Interviewer: What is the target?

Designer: A bacterial toxin of the RelE/ParE family, from a type II toxin-antitoxin system in Bacteroidota. Toxins of this kind are normally held in check by a partner antitoxin. The binder is a nanobody, a single antibody domain of 113 residues.

Interviewer: And the site?

Designer: Mostly helical surface. Y13, I17, L21, M30 and I33 offer greasy or aromatic area, D14, E18 and E26 bring negative charge, and K27 is positive. W5, on a strand, sits at one edge. Everything here, structures and binding outcomes alike, is computed; nothing has been measured in a lab.

Interviewer: Here are the starting sequences, with residues numbered straight along each chain rather than by an antibody scheme.
Target: MKVIWTKQAQIDYDLNIEYLLSEWSEKVAMNFINQVSLTIELLLINPYLYQQSDYQDIRKAFITKHISLFYKPETERIVLIRFWNNSSPTEDLSI
Starting binder: DVQLQASGGGSVQAGGSLRLSCVASQNISIFILLGWYRQVPGSQRERVALILGPGIYYAGSVEGRFTISRDNAKNSIYLQMNNLKPEDSAVYYCRAGDDDDYWGQGTQVTVSS

The two are predicted to dock like this:
Amino acid sequence: MKVIWTKQAQIDYDLNIEYLLSEWSEKVAMNFINQVSLTIELLLINPYLYQQSDYQDIRKAFITKHISLFYKPETERIVLIRFWNNSSPTEDLSI
Amino acid sequence: DVQLQASGGGSVQAGGSLRLSCVASQNISIFILLGWYRQVPGSQRERVALILGPGIYYAGSVEGRFTISRDNAKNSIYLQMNNLKPEDSAVYYCRAGDDDDYWGQGTQVTVSS
Repeated sequence: MKVIWTKQAQIDYDLNIEYLLSEWSEKVAMNFINQVSLTIELLLINPYLYQQSDYQDIRKAFITKHISLFYKPETERIVLIRFWNNSSPTEDLSI
Repeated sequence: DVQLQASGGGSVQAGGSLRLSCVASQNISIFILLGWYRQVPGSQRERVALILGPGIYYAGSVEGRFTISRDNAKNSIYLQMNNLKPEDSAVYYCRAGDDDDYWGQGTQVTVSS
């Protein structure tokens, strides 16, 4: 079982860390990184752990109270699609 | 327990270059945060450059001039400092962290005009 980072997911991840470093703290940024790693470990054990999103074949995992991960489980891999702020309008979400 | 040994500081004229090194006593691949910080007397220690998770982040004042890197095989973290300015003069400290923080002893950089 492999983890595949889409370009957009990597951009989302980096922007979230940049925001946390500039507006919060190193500790908060490290916690986000640790929560992402923990969630990916759980998904490698059970790719279907979280419920489907409104998008077919895309599932939504909660990273923190404010940030969700949209991902697609596939036969031999998990594809990370987007990291999304839960407060942002869903009509702005592009998958 | 991890010990960090910083070196490579010195005196250079403005426009010059220095390369700082930090050697760890243990494997650095396990740390979520590797970084360089600097401090002038009487001021707070400031962040200069970080490797944090998969990303690299620089203070705005050094972006484009400084490059952080790592060599896991040598348990080493580097800071390549180019186009140095007098305001870059400080004691530079390396850092490695996850749940615990480890700091080097510092290395002095002095840039003369």
The first design pairs two substitutions, P54R + D98S. In the binder, P54 in CDR2 rests against the target's Y13, and D98 in CDR3 only grazes M30. Give me a call: keep, cut, or indifferent?

Designer: Keep; binding is predicted to improve, and both substitutions carry forward. R54 still meets Y13 and now reaches W5, while S98 makes only slight contact with K27 and M30. The longer side chain at 54 probably helps by covering more of the target, but the two changes came together, so neither earns the credit alone.

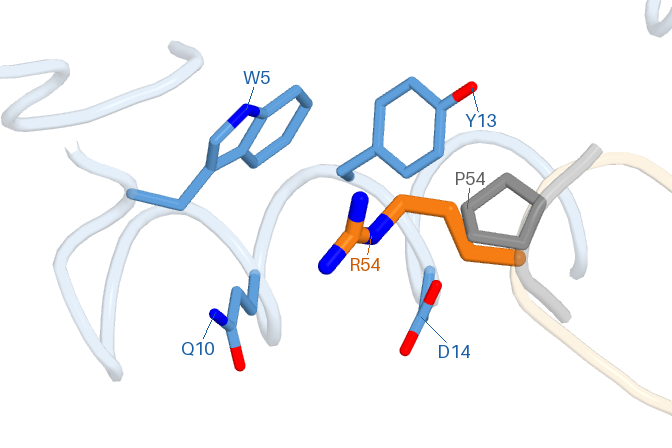
P54R with the old side chain in gray, the new one in orange and target residues W5, Q10, Y13 and D14 in blue. Dashes in these pictures mark polar contacts in a single prediction; only those that persist from model to model count as bonds in the text.

Interviewer: Next, G53P, also in CDR2. G53 lies lightly against Y13 and I33. What's the verdict?

Designer: Unfavourable, with far weaker binding predicted. The model no longer finds a placement it trusts, so there are no new contacts to read. Proline is bulkier and stiffer than glycine, which may be more than this tight spot allows. G53 stays.

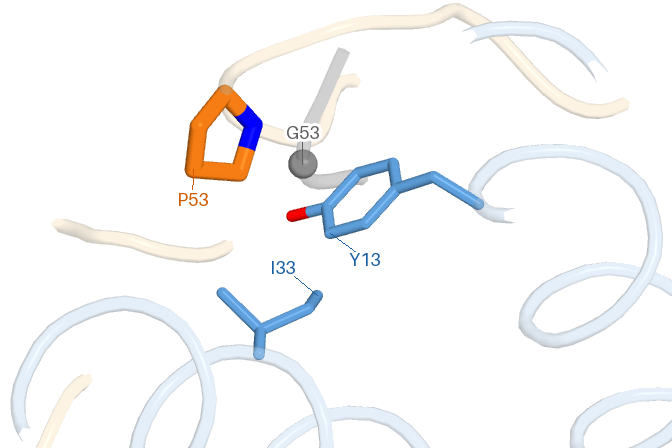
G53P beside target residues Y13 and I33.

Interviewer: Then S98K, in CDR3, where S98 has slight contact with K27 and M30. What is the expected binding outcome?

Designer: Probably unchanged binding, so the running best keeps S98. K98 just brushes M30, and elsewhere the binder's R47 stops packing against L21. The new side chain stays at the margin of the interface, which may be why its charge counts for little.

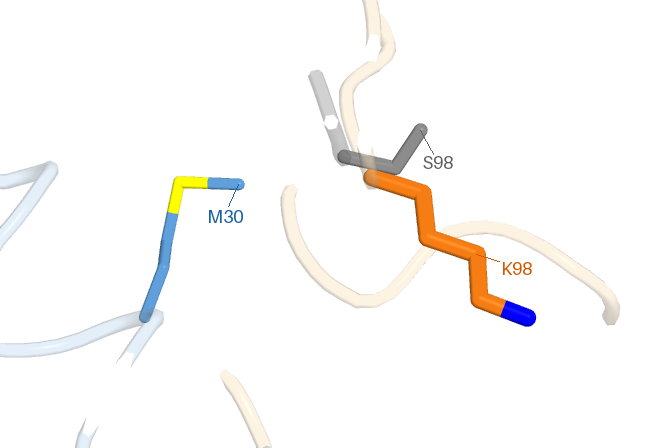
S98K beside target residue M30.

Interviewer: I'm worried R54W might wreck binding. R54 currently lies against W5 and Y13. Should I be?

Designer: No, it is predicted to leave binding about level. W54 keeps both neighbours and adds Q10. A large aromatic ring plausibly suits W5 and Y13 about as well as arginine does. With no predicted gain, R54 remains in the running best.

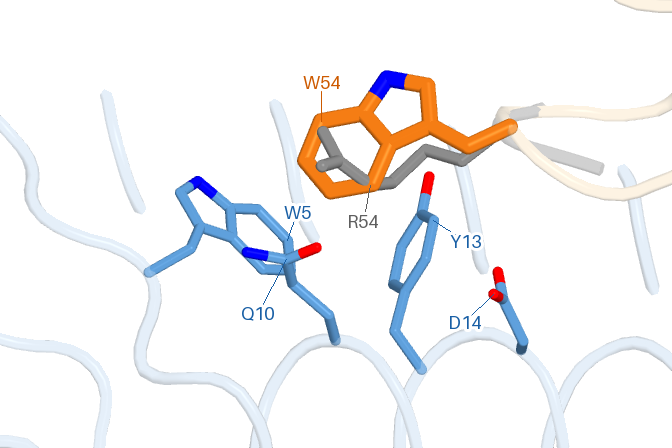
R54W beside target residues W5, Q10, Y13 and D14.

Interviewer: Could D101E, in CDR3, boost the binder's affinity for the target? D101 has no steady contact with it.

Designer: No, binding is predicted to stay level. E101 has no steady contact either, though R47 again loses its packing on L21. The substitution keeps the negative charge and sits away from the main contacts, so a flat result is unsurprising. D101 stays.

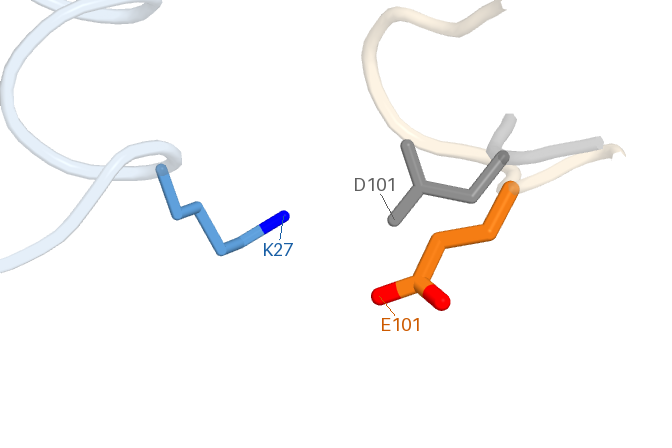
D101E, with target residue K27 the nearest drawn.

Interviewer: Would Y57G strengthen how the binder grips the target? Y57, in CDR2, packs against I17, E18 and L21.

Designer: No, it is predicted to weaken the grip severely, and the model loses any dependable placement. Glycine has no side chain to replace the ring, so the likely cause is the loss of that whole patch of contact. Y57 is kept.

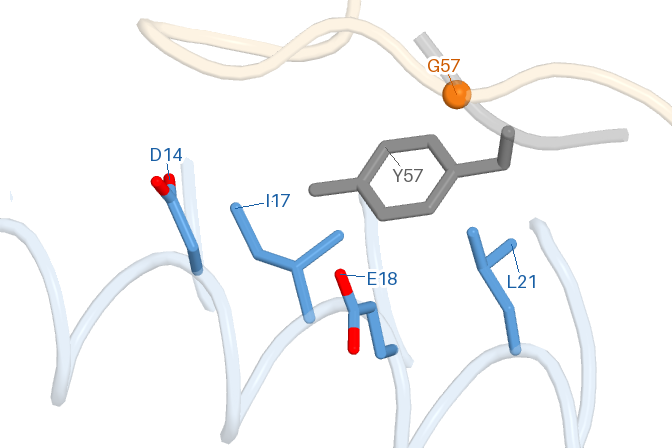
Y57G beside target residues D14, I17, E18 and L21.

Interviewer: Give me a call on I30S, in CDR1, where I30 has no steady contact with the target: keep, cut, or indifferent?

Designer: Indifferent; binding is predicted to be flat. S30 doesn't touch the target steadily either, and the one contact lost is R47 against L21. Swapping a greasy residue for a polar one probably matters little this far from the interface. The running best still has I30.

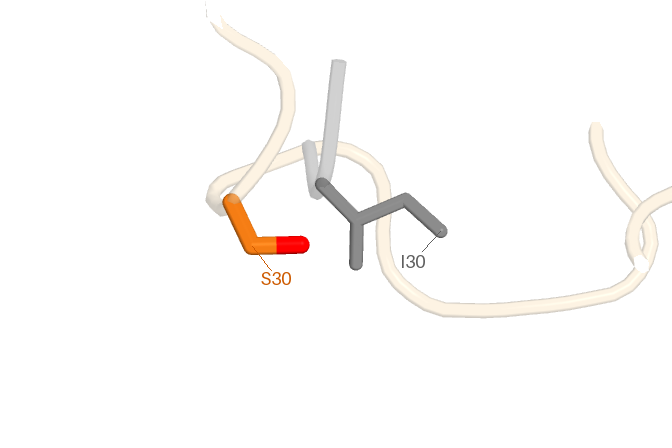
I30S, with no target residue close enough to be drawn.

Interviewer: Also in CDR1, L33 packs against E26 and M30 in the running best. What's the verdict on L33P?

Designer: Unfavourable: binding is predicted to be far weaker, with no trustworthy placement. Proline offers less greasy surface than leucine and stiffens the chain, and either could be to blame. L33 stays.

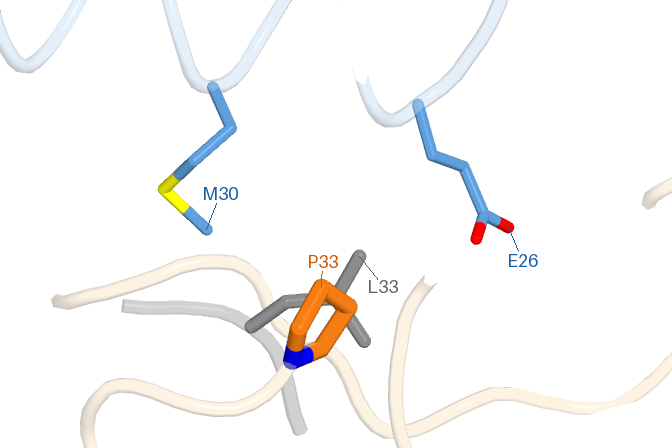
L33P beside target residues E26 and M30.

Interviewer: Now a pair, Y57F + R95V. Y57 packs on I17, E18 and L21, and R95, in CDR3, forms a salt bridge with E26. What is the expected binding outcome?

Designer: Probably unchanged binding, so neither substitution is carried forward. F57 keeps the old contacts and adds D14, while V95 has no steady contact. The ring at 57 seems to matter more than its hydroxyl. Losing the salt bridge costs nothing visible here, but a gain at one position could be hiding a loss at the other.

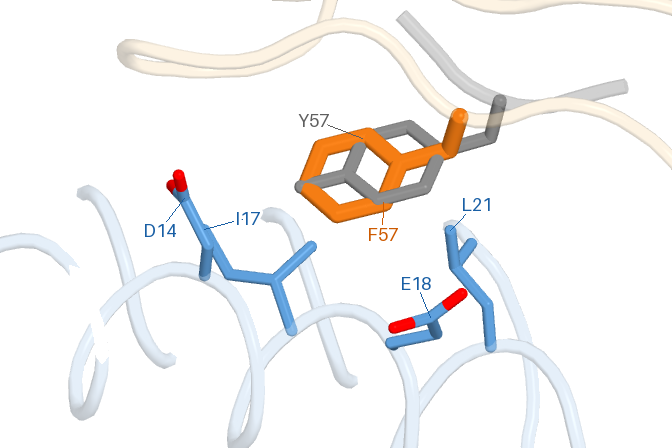
Y57F beside target residues D14, I17, E18 and L21.

Interviewer: I'm worried G97W might wreck binding. G97, in CDR3, makes only slight contact with M30. Should I be?

Designer: No, it is predicted to improve binding, and W97 joins the running best. The new side chain packs against E26, K27 and M30. A broad aromatic surface where there was almost none is the likely reason.

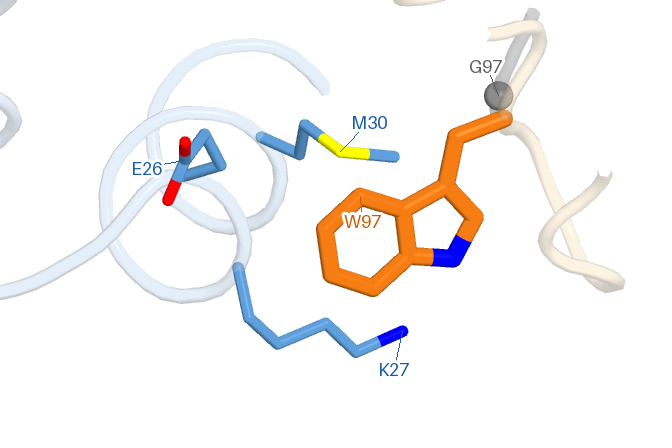
G97W beside target residues E26, K27 and M30.

Interviewer: Could I32R, in CDR1, boost the binder's affinity? I32 packs on M30 and I33.

Designer: No, it is predicted to make binding weaker. R32 still packs on M30 and gains a hydrogen bond to N34, and Y57 gains one to D14, but the packing on I33 goes. Placing a charge on a greasy patch probably costs more than the hydrogen bonds return. I32 stays.

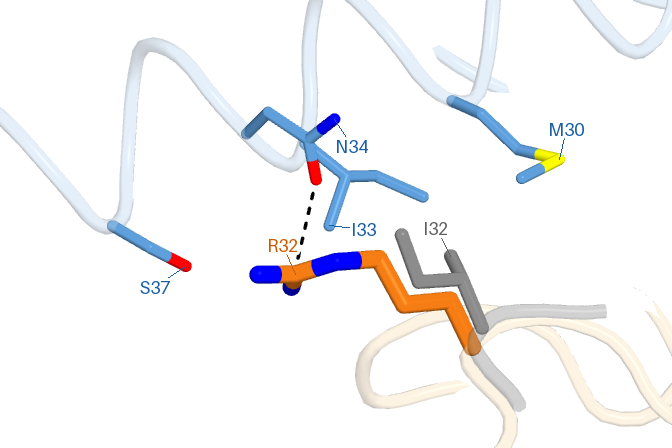
I32R beside target residues M30, I33, N34 and S37.

Interviewer: Back to position 54, where R54 packs on W5 and Y13. Would R54K strengthen how the binder grips the target?

Designer: No, it is predicted to weaken the grip. K54 carries the same charge and packs on the same two residues, so the contacts don't explain the drop. One possibility is that lysine lacks the flat group that arginine and tryptophan can both lay against aromatic neighbours. R54 is retained.

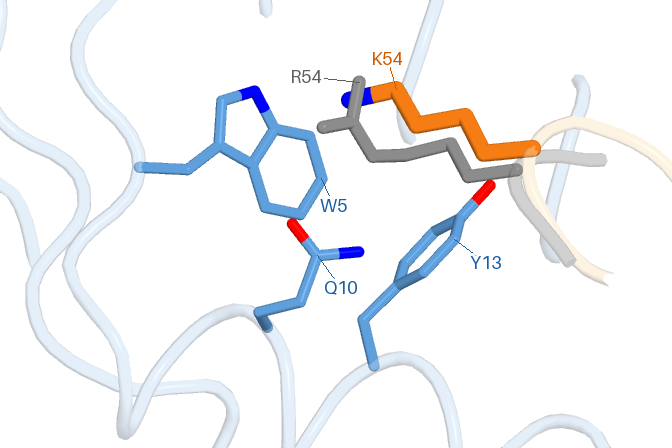
R54K beside target residues W5, Q10 and Y13.

Interviewer: Give me a call on G53Y: keep, cut, or indifferent? G53 still lies lightly against Y13 and I33.

Designer: Cut; binding is predicted to be far worse, again without a reliable placement. Tyrosine is much larger than glycine, so crowding is the likely problem, as it may have been with proline. The running best keeps G53.

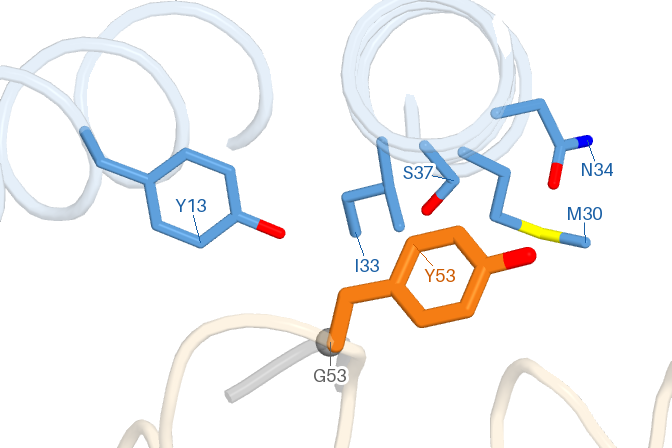
G53Y laid onto the earlier design's pose, beside target residues Y13, M30, I33, N34 and S37.

Interviewer: L52, in CDR2, packs on I17, L21 and I33. What's the verdict on L52S?

Designer: Unfavourable, with far weaker binding predicted. S52 keeps I33 and forms a hydrogen bond to Y13, but loses I17 and L21. Other contacts shift too: R54's backbone and Y57 gain hydrogen bonds to Q10 and D14, while R47 loses its salt bridge with E26. Serine is small and polar, so it probably can't replace leucine's greasy contact. L52 stays.

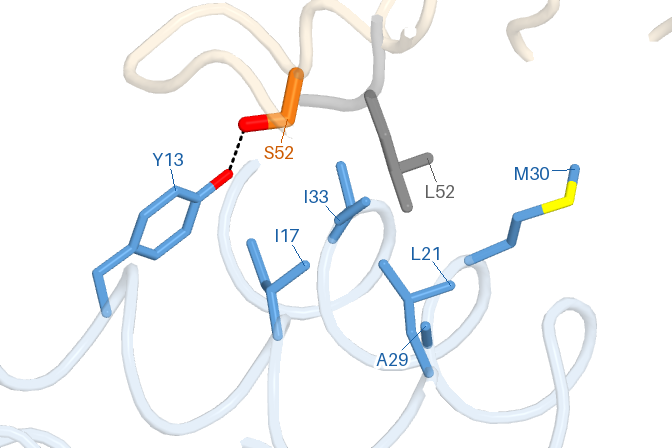
L52S beside target residues Y13, I17, L21, A29, M30 and I33.

Interviewer: Then W97E. W97 packs on E26, K27 and M30. What is the expected binding outcome?

Designer: Probably diminished binding, so W97 stays. E97 keeps only M30. Glutamate lacks the broad aromatic surface that tryptophan spreads over all three residues, which likely accounts for the predicted loss.

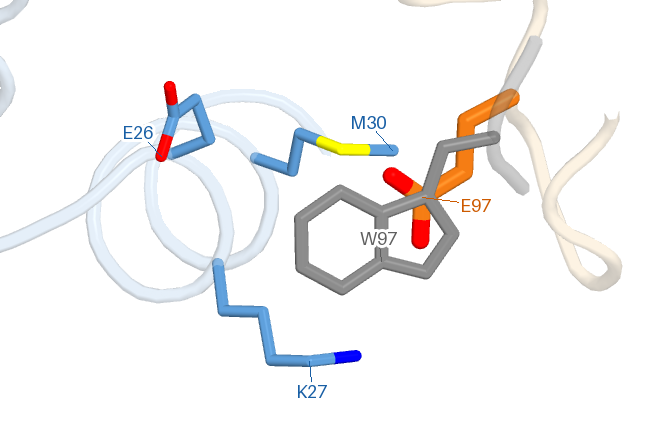
W97E beside target residues E26, K27 and M30.

Interviewer: I'm worried L52Y might wreck binding, with L52 packed on I17, L21 and I33. Should I be?

Designer: Yes, binding is predicted to worsen severely, and no placement is dependable. Tyrosine is bulkier than leucine and carries a polar hydroxyl, so it may not fit among those greasy neighbours. The running best is unchanged.

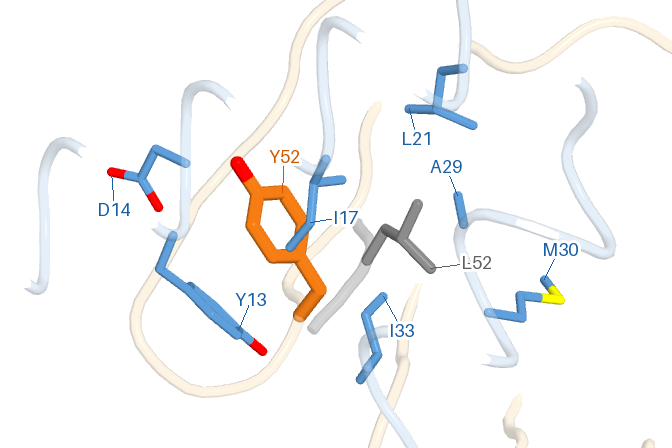
L52Y beside target residues Y13, D14, I17, L21, A29, M30 and I33.

Interviewer: Could L50F + Y57L boost affinity? Both are in CDR2: L50 packs on L21, and Y57 on I17, E18 and L21.

Designer: No, the pair is predicted to make binding drastically weaker, and the model can't place it reliably. Losing the ring at 57 is a plausible contributor, but L50F was never tried alone, so the blame can't be divided. Both original residues stay.

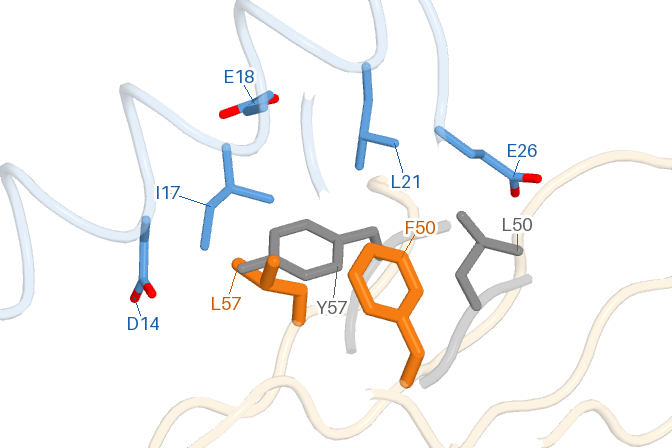
L50F + Y57L beside target residues D14, I17, E18, L21 and E26.

Interviewer: Would G55S, in CDR2, strengthen how the binder grips the target? G55 has no steady contact with it.

Designer: Yes, it is predicted to strengthen binding greatly, and S55 becomes part of the running best. It packs on Y13 and hydrogen-bonds to D14, while R54's backbone gains a hydrogen bond to Q10. Y57 gives up its packing on I17. A small polar side chain beside an acidic residue is the likely benefit.

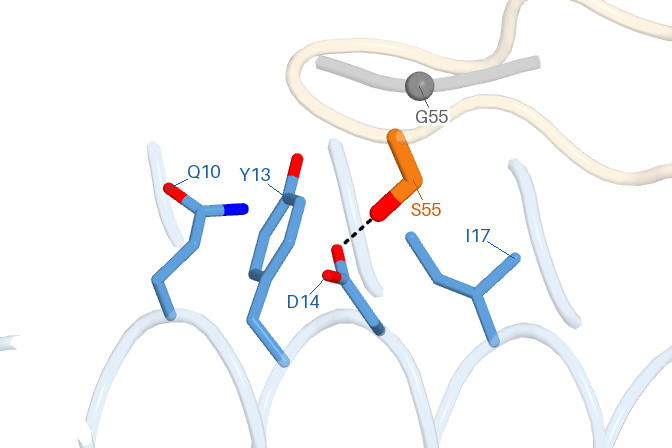
G55S beside target residues Q10, Y13, D14 and I17.

Interviewer: So which design comes out on top?

Designer: The one carrying P54R, D98S, G97W and G55S, predicted to bind far better than the start.
Final binder: DVQLQASGGGSVQAGGSLRLSCVASQNISIFILLGWYRQVPGSQRERVALILGRSIYYAGSVEGRFTISRDNAKNSIYLQMNNLKPEDSAVYYCRAWSDDDYWGQGTQVTVSS

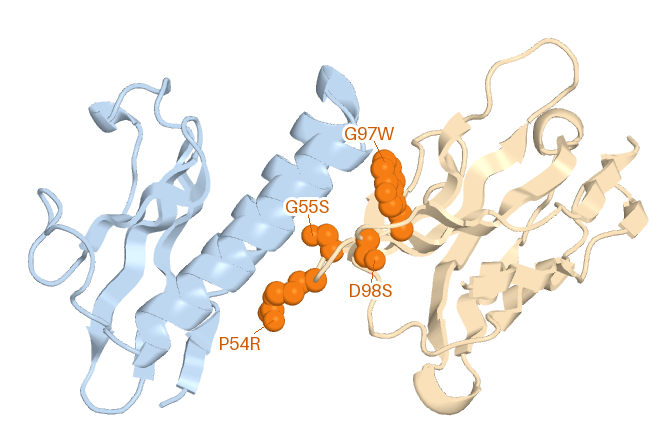
The whole final complex, with the target in pale blue, the binder in pale orange and the side chains that differ from the start as orange spheres.

Interviewer: What does this target want from a binder?

Designer: The predictions favor a greasy core: leucine at 33 and 52, and isoleucine at 32, facing I17, L21, M30 and I33. Position 52 tolerates neither a small polar residue nor a bulky aromatic one. L50 packs on L21, but its own importance is untested.

Around that core, 57 wants an aromatic ring, though the evidence for phenylalanine comes from a paired design. Position 97 favors tryptophan over glycine or glutamate. Position 54 accepts arginine or tryptophan beside W5 and Y13, but not lysine, so positive charge alone isn't enough. Serine at 55 suits Y13 and D14.

R47 and R95 both form salt bridges with E26 in the final model, yet R95 may be dispensable, since replacing it alongside Y57F changed little.

What to avoid is bulk at G53, proline at 33, and charge in place of I32. Positions 30 and 101, which have no steady contact, look indifferent to the changes tried, as does 98 to serine or lysine.